Mutating an antibody Fv against arsenate reductase

The target is arsenate reductase from Streptomyces: MSPMEIWINPACSKCRGALSLLDAEAAEYTVRRYLEDQPTEDEIRDVLDRLGLEPWDITRTQEAVAKELGVREWGREAKDREQWVAALASHPKLIQRPIITADDGSAVVARTDEAVRDALGRRPSA

The starting Fv, with heavy and light chains each numbered sequentially, is: VH: QITLKESGPTLVKPTQTLTLTCTFSGFSLPFSYLDFSWIRQPPGKALEWLASIDSDDYKAYNPSLKSRLTVTKDTSKNQVVLTMTNMDPVDTATYYCARIFDGAFDYWGQGTLVTVSS VL: DIQMTQSPSSLSTSVGDRVTITCRASQDIRDLLAWYQQKPGKAPKLLIYDATSLESGVASRFSGSGSGTDFTFTISSLQPEDVATYFCQQNYDTPHTFGQGTKLEIK

The two are predicted to dock like this:
Amino acid sequence: MSPMEIWINPACSKCRGALSLLDAEAAEYTVRRYLEDQPTEDEIRDVLDRLGLEPWDITRTQEAVAKELGVREWGREAKDREQWVAALASHPKLIQRPIITADDGSAVVARTDEAVRDALGRRPSA
Amino acid sequence: QITLKESGPTLVKPTQTLTLTCTFSGFSLPFSYLDFSWIRQPPGKALEWLASIDSDDYKAYNPSLKSRLTVTKDTSKNQVVLTMTNMDPVDTATYYCARIFDGAFDYWGQGTLVTVSS
Amino acid sequence: DIQMTQSPSSLSTSVGDRVTITCRASQDIRDLLAWYQQKPGKAPKLLIYDATSLESGVASRFSGSGSGTDFTFTISSLQPEDVATYFCQQNYDTPHTFGQGTKLEIK
């Protein structure tokens, strides 16, 4: 009923690696293709809360759109959060991936096997 | 099997406009999801990035050449097109198209040598 | 523009030897660096991305390390088929610049 959710860009090798490991561990999870099913600002705020991170911590500033927006010049204080959240919602290519939301309500940016295994270990007791 | 194939003229006169087409096939993802770049290499010299176009149609150009470059995608033909105006003999190079993956270029075409001379 | 400086410009060494090539960026590029192999008359082939990640299908004797401004590419045991020119490339900012290359030969 509360399977993990993983935010996926299918073109990303880290995403494919995470899926392969979850499958090898017989994990139950759902996939969100966040480029097609774009997160709302509220969903991004929720994921950031679960990650314990700020929006600039999950922004891919190397993307063409990041340069177009001038993201690297933006402030990184509490008053600036809404600008970054709006950018992530409007331009989901900016979102670092994959992101796994675990059953315990936490999340990780799961770019290594260790991070994927960490997310697997966060399940509530059966 | 994934392939990228550059096509266009191999000889261009100074001042003419070069148009190169890259045709893509064999990717498991739809073409509209893919990011592409054009890179060139003058004989015996380093690679030089020219332009990129991403899945959302955002374009980036090498600043030293941006007034001369246009990159577009034709999703119906699985093609990316580069146009470069006012060609000069110094633009003689092998021109490559490539797929962008995590900022790197993981699949390349064979390249096409374009010679610019009278 | 971010300048990428490779060292050495050429290297001649024996089969089985360890090969080390360095790349220095003119500013902090985090880990946003790739390594390519290019054989004469052929397109470059991606070996390493994100400074340390091995591309699928690439032999495990190839590795990358470093972050910030100083990066290292290593072939643990040189094989005859590794004769090529090797390039680094940054994708931190446009223009995405390449190193000038290191020509590797066997002797």

All structures and binding effects described here are predicted by computer, and none is measured in a laboratory.

Is heavy p.Tyr33Ser/p.Asp102Met likely to strengthen binding?

Result: No, it is predicted to weaken it greatly. In the starting design, heavy Tyr33 in CDR-H1 rests against target Glu36, and heavy Asp102 in CDR-H3 forms salt bridges with target Arg60 and Arg97. The mutant cannot be placed reliably on the target. Losing the charge pairs is a plausible cause, but an aromatic ring disappears at the same time. The starting design stays.

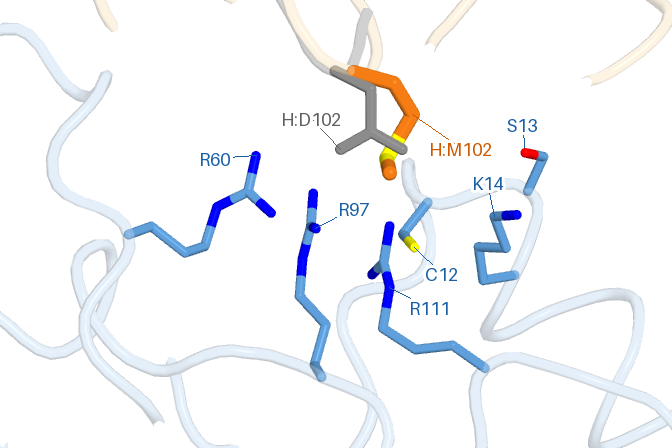
Heavy p.Asp102Met is overlaid on the earlier pose near target Arg60, Arg97 and Arg111, with the old side chain gray, the new one orange and target residues blue. The close-ups each come from a single predicted structure, whose polar contacts are dashed; the text counts only contacts that most of the models share.

Does heavy p.Ser55Trp/light p.Ser53Trp cost us anything in predicted binding?

Result: Yes, binding is expected to drop. Heavy Ser55 in CDR-H2 only grazes target Lys93, whereas tryptophan lies against target Leu35. In CDR-L2, light Ser53 trades its hydrogen bond to target Lys14 for packing against Lys14 and Thr112. The added bulk may be a poor exchange for a polar contact, though the two effects cannot be separated. Neither mutation is kept.

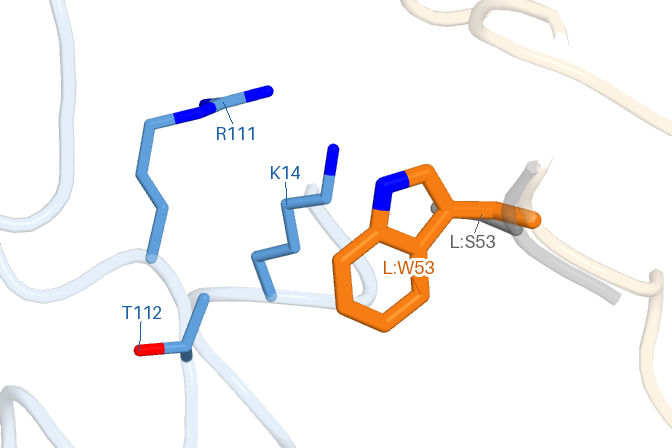
Light p.Ser53Trp is shown with target Lys14, Arg111 and Thr112.

Does modelled binding survive light p.Ser53Glu intact?

Result: No, it is predicted to weaken. The serine's hydrogen bond to target Lys14 becomes a salt bridge. That looks favorable, so the contacts do not explain the loss, and a new charge pair is evidently no guarantee of improvement. Serine stays.

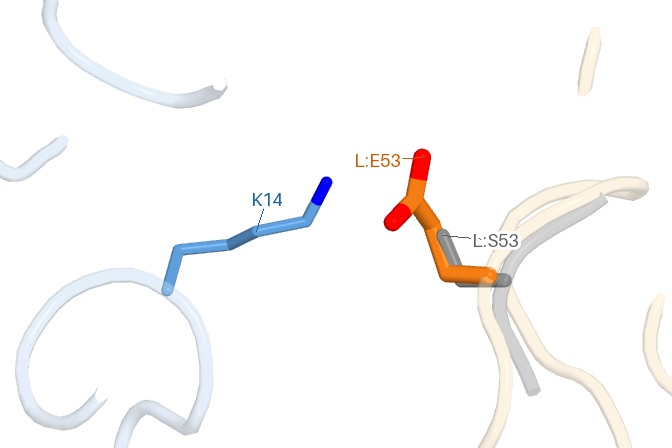
Light p.Ser53Glu is shown with target Lys14.

Is the heavy p.Asp54Trp/p.Asp56Gln mutant predicted to bind the target more strongly?

Result: No, it is predicted to bind more weakly. Both CDR-H2 aspartates lie by target Lys93, with heavy Asp54 pressed against it and heavy Asp56 just brushing it. The mutant's position on the target is uncertain. Removing two negative charges near a lysine may hurt, or the tryptophan may be too large. Both mutations are dropped.

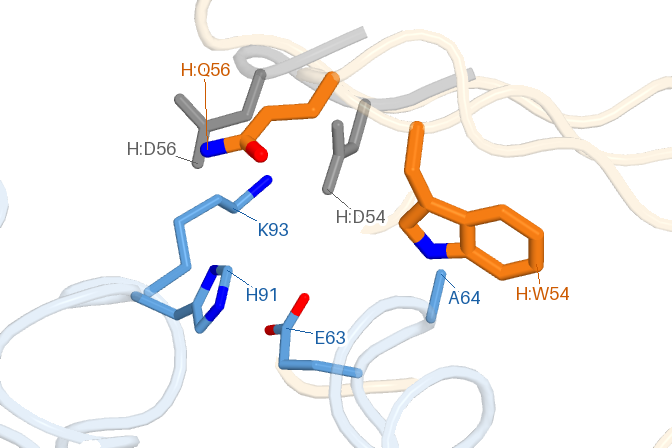
Heavy p.Asp54Trp/p.Asp56Gln is shown with target Glu63, Ala64, His91 and Lys93.

Is light p.Asp93Gln likely to strengthen binding?

Result: No, a large loss is predicted. Light Asp93 in CDR-L3 forms salt bridges with target Lys67 and Arg72. Glutamine can make hydrogen bonds but has no charge, and the mutant yields no dependable model of the complex. This suggests that the basic patch needs an acidic partner. The starting design remains the best design so far.

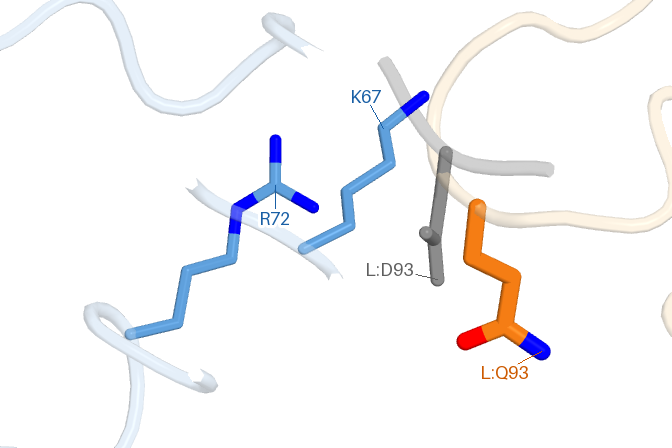
Light p.Asp93Gln is shown with target Lys67 and Arg72.

Does heavy p.Asp102Tyr cost us anything in predicted binding?

Result: Yes, computed binding falls sharply. A bulky, neutral ring replaces the carboxylate that pairs with target Arg60 and Arg97, and no trustworthy binding arrangement emerges. Heavy Tyr33 is untouched this time, so changing heavy position 102 is enough to do the damage, probably through lost charge, added size or both. Aspartate stays.

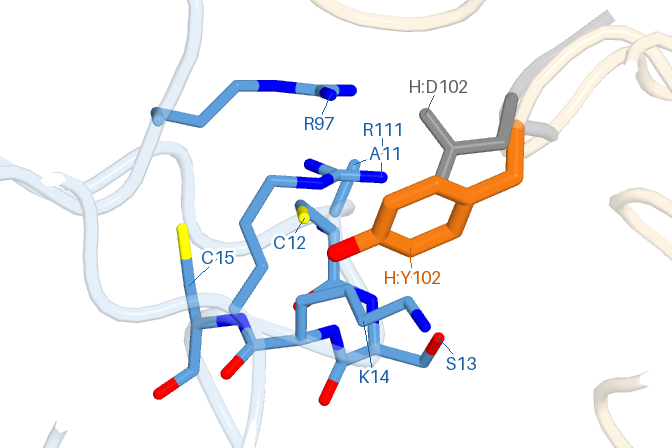
Heavy p.Asp102Tyr is overlaid on the earlier pose near target Ala11 to Cys15, Arg97 and Arg111.

Does modelled binding survive heavy p.Asp56Phe/light p.Ser53Asp intact?

Result: Yes, and it is predicted to improve. Where heavy Asp56 hardly reaches target Lys93, phenylalanine settles against target Leu35, Pro92 and Lys93, whose hydrocarbon portions suit a nonpolar ring. Light Asp53 replaces the hydrogen bond to target Lys14 with a salt bridge. Glutamate makes that bridge too and fares worse, so the gain may come from the phenylalanine, from aspartate's shorter reach, or from both. The pair is carried forward as the best design so far.

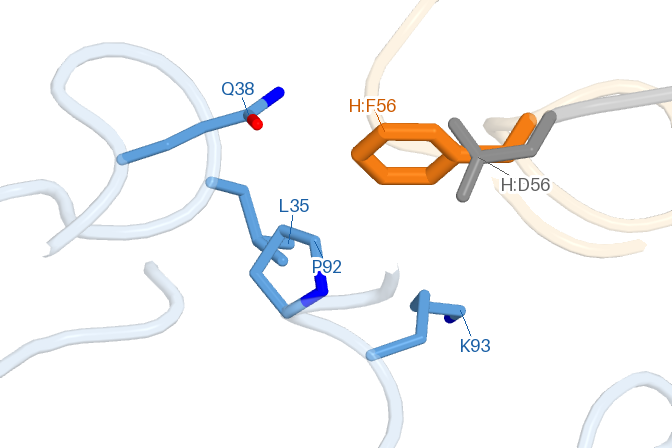
Heavy p.Asp56Phe is shown with target Leu35, Gln38, Pro92 and Lys93.

On this new background, is the heavy p.Asp102Tyr mutant predicted to bind more strongly?

Result: No, it is again predicted to bind far more weakly. Tyrosine cannot supply the salt bridges to target Arg60 and Arg97, and the mutant's placement is once more unreliable. The changes in CDR-H2 and CDR-L2 apparently cannot compensate, and the mutation is set aside.

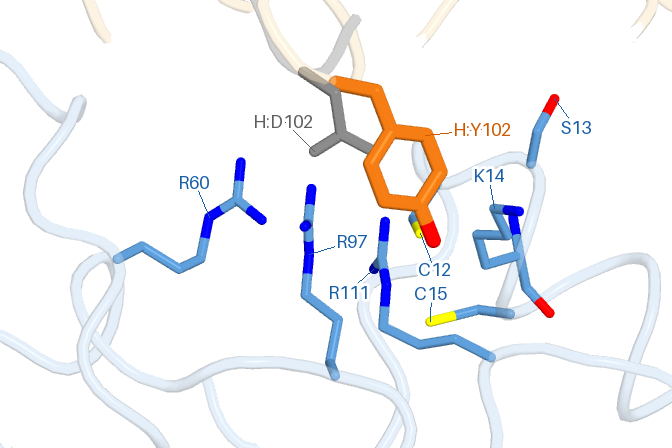
Heavy p.Asp102Tyr is overlaid on the earlier pose near target Cys12 to Cys15, Arg60, Arg97 and Arg111.

Is light p.Asp53Tyr/p.Asp93Trp likely to strengthen binding?

Result: No, it is expected to weaken it severely. Light position 53 loses its salt bridge to target Lys14, and the tyrosine only skims target Thr112. Light position 93 exchanges its bridges to target Lys67 and Arg72 for broad packing over those residues and target Thr61, Ala66 and Val71. Nearby, light Tyr92 leaves target Arg72 and makes a backbone hydrogen bond with Thr61, while light Gln27 gains a hydrogen bond to that arginine. The new contacts seem unable to replace the charge pairs, which fits the earlier loss with light Gln93. Neither mutation is kept.

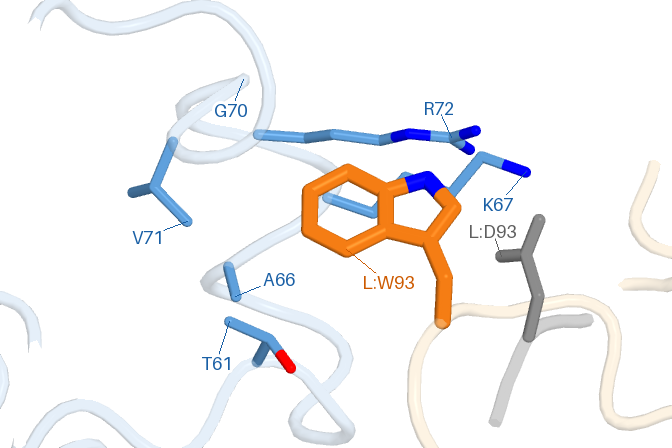
Light p.Asp93Trp is shown with target Thr61, Ala66, Lys67, Val71 and Arg72.

Does heavy p.Asp54Phe cost us anything in predicted binding?

Result: Yes, the computed loss is large. Heavy Asp54 lies against target Lys93 but also near the like charge of target Glu63. Phenylalanine would remove that repulsion, yet the mutant finds no convincing position on the target. Together with the earlier mutant carrying tryptophan here, this suggests that the site suits a small or acidic side chain better than a ring. Aspartate stays.

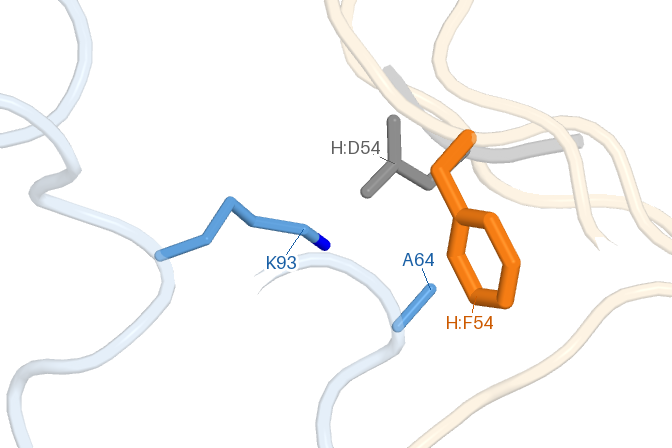
Heavy p.Asp54Phe is overlaid on the earlier pose near target Ala64 and Lys93.

Does modelled binding survive heavy p.Gly103Asp intact?

Result: Yes, and the prediction improves. Heavy Gly103 in CDR-H3 makes no lasting contact with the target. Aspartate adds a salt bridge to target Arg60 and both hydrogen bonds to and leans on target Gln62. These gains apparently outweigh having target Glu63 close to the new carboxylate and to heavy Asp35. The mutation joins the best design so far.

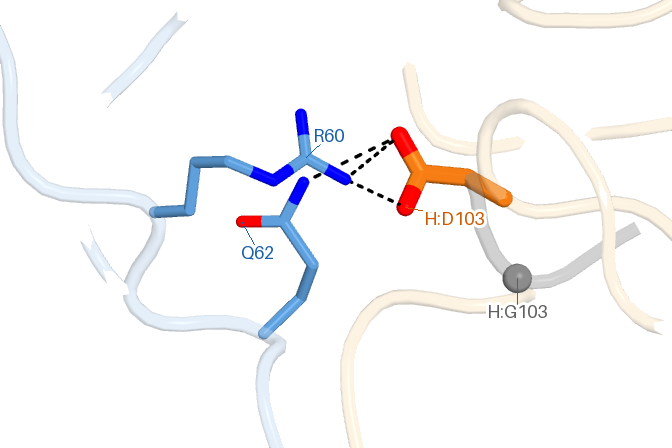
Heavy p.Gly103Asp is shown with target Arg60 and Gln62.

Is the heavy p.Phe105Pro mutant predicted to bind the target more strongly?

Result: Yes, stronger binding is predicted. Neither residue at this CDR-H3 position touches the target consistently, so direct contacts do not explain the gain. Elsewhere, heavy Asp35 is no longer close to the like charge of target Glu63, and heavy Phe101 loses its packing against target Cys12 and Ser13. Proline restricts the backbone and may favor a more suitable loop shape. The mutation is carried forward.

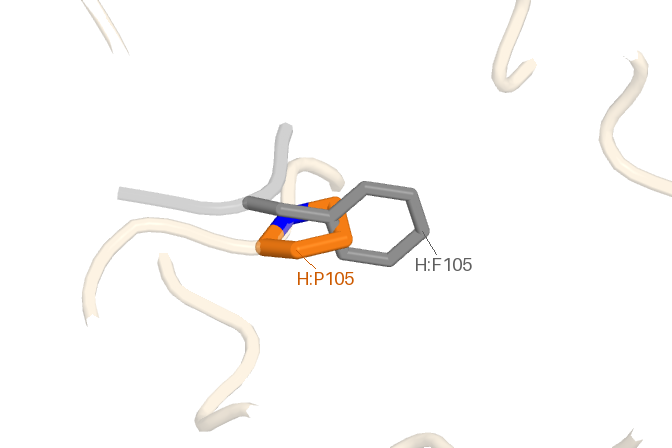
Heavy p.Phe105Pro is shown with no target residue near enough to draw.

Is heavy p.Tyr33Leu likely to strengthen binding?

Result: No, it is predicted to be roughly neutral. In the best design so far, heavy Tyr33 lies against target Pro10 and Glu36 and hydrogen bonds to Glu36. Leucine retains only the packing with Glu36, which suggests that the other contacts add little overall. Tyrosine stays.

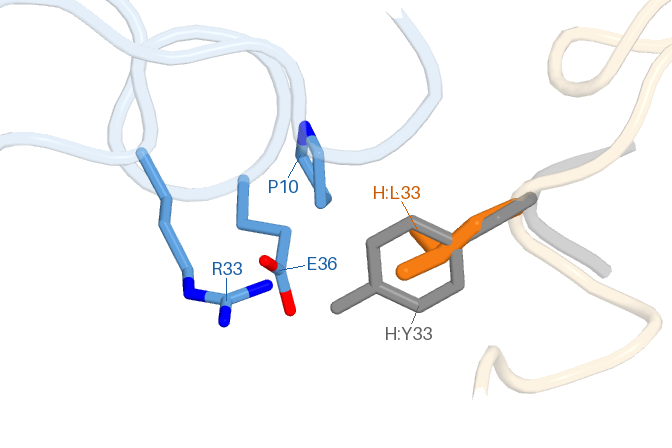
Heavy p.Tyr33Leu is shown with target Pro10, Arg33 and Glu36.

Does heavy p.Phe101Tyr cost us anything in predicted binding?

Result: No, computed binding holds about level. Either ring at this CDR-H3 position sits against target Ala11 and Arg16, and the added hydroxyl finds no new partner. Phenylalanine stays.

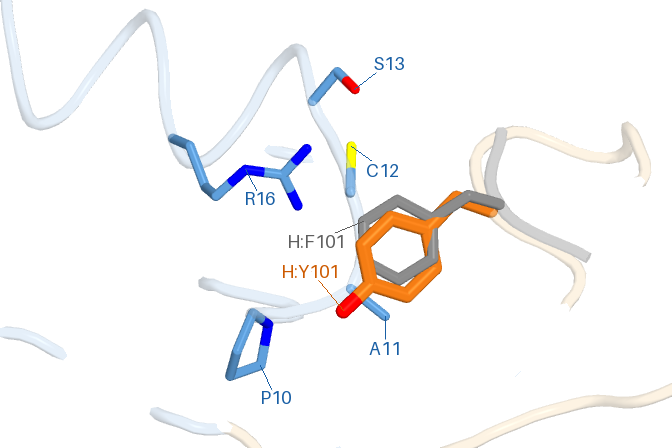
Heavy p.Phe101Tyr is shown with target Pro10 to Ser13 and Arg16.

The best design overall carries heavy p.Asp56Phe/p.Gly103Asp/p.Phe105Pro and light p.Ser53Asp. It is predicted to bind far better than the starting design, and its interface is modelled with confidence.

Its sequence is: VH: QITLKESGPTLVKPTQTLTLTCTFSGFSLPFSYLDFSWIRQPPGKALEWLASIDSFDYKAYNPSLKSRLTVTKDTSKNQVVLTMTNMDPVDTATYYCARIFDDAPDYWGQGTLVTVSS VL: DIQMTQSPSSLSTSVGDRVTITCRASQDIRDLLAWYQQKPGKAPKLLIYDATDLESGVASRFSGSGSGTDFTFTISSLQPEDVATYFCQQNYDTPHTFGQGTKLEIK

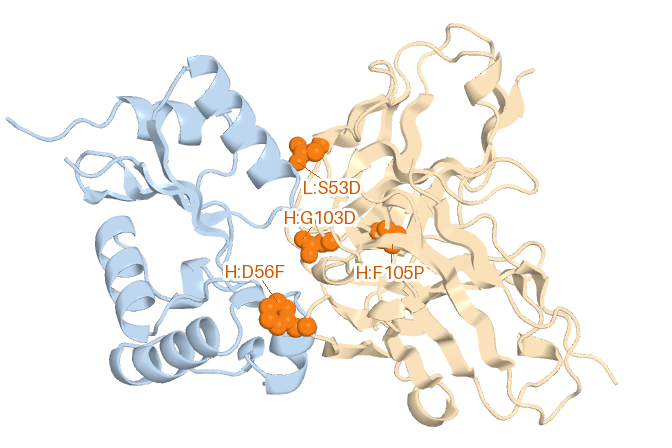
The whole final complex is shown with the target pale blue, the binder pale orange and the side chains that differ from the start as orange spheres.

Against this target, the predictions favor short acidic side chains facing basic residues. Light Asp93 pairs with target Lys67 and Arg72, heavy Asp103 with target Arg60, and light Asp53 with target Lys14. Light Asp50 and heavy Asp35 also bridge to target Arg111 and Lys93, respectively, though neither is tested by mutation. Heavy position 102 favors aspartate as well: every mutant replacing it fares far worse, although in the final model it hydrogen bonds to target Ser13 instead of bridging to the arginines.

Around these charges, the favored design has a nonpolar ring at heavy 56 against target Leu35, Pro92 and Lys93, a change tested only together with light Asp53, and a proline at heavy 105, away from direct contact. Heavy 33 accepts tyrosine or leucine, and heavy 101 phenylalanine or tyrosine. The predictions argue against neutral replacements at light 93 or heavy 102, large rings at heavy 54, and glutamate at light 53. Aromatic residues at light 53 also appear only in mutants with weaker predicted binding, though always alongside another mutation.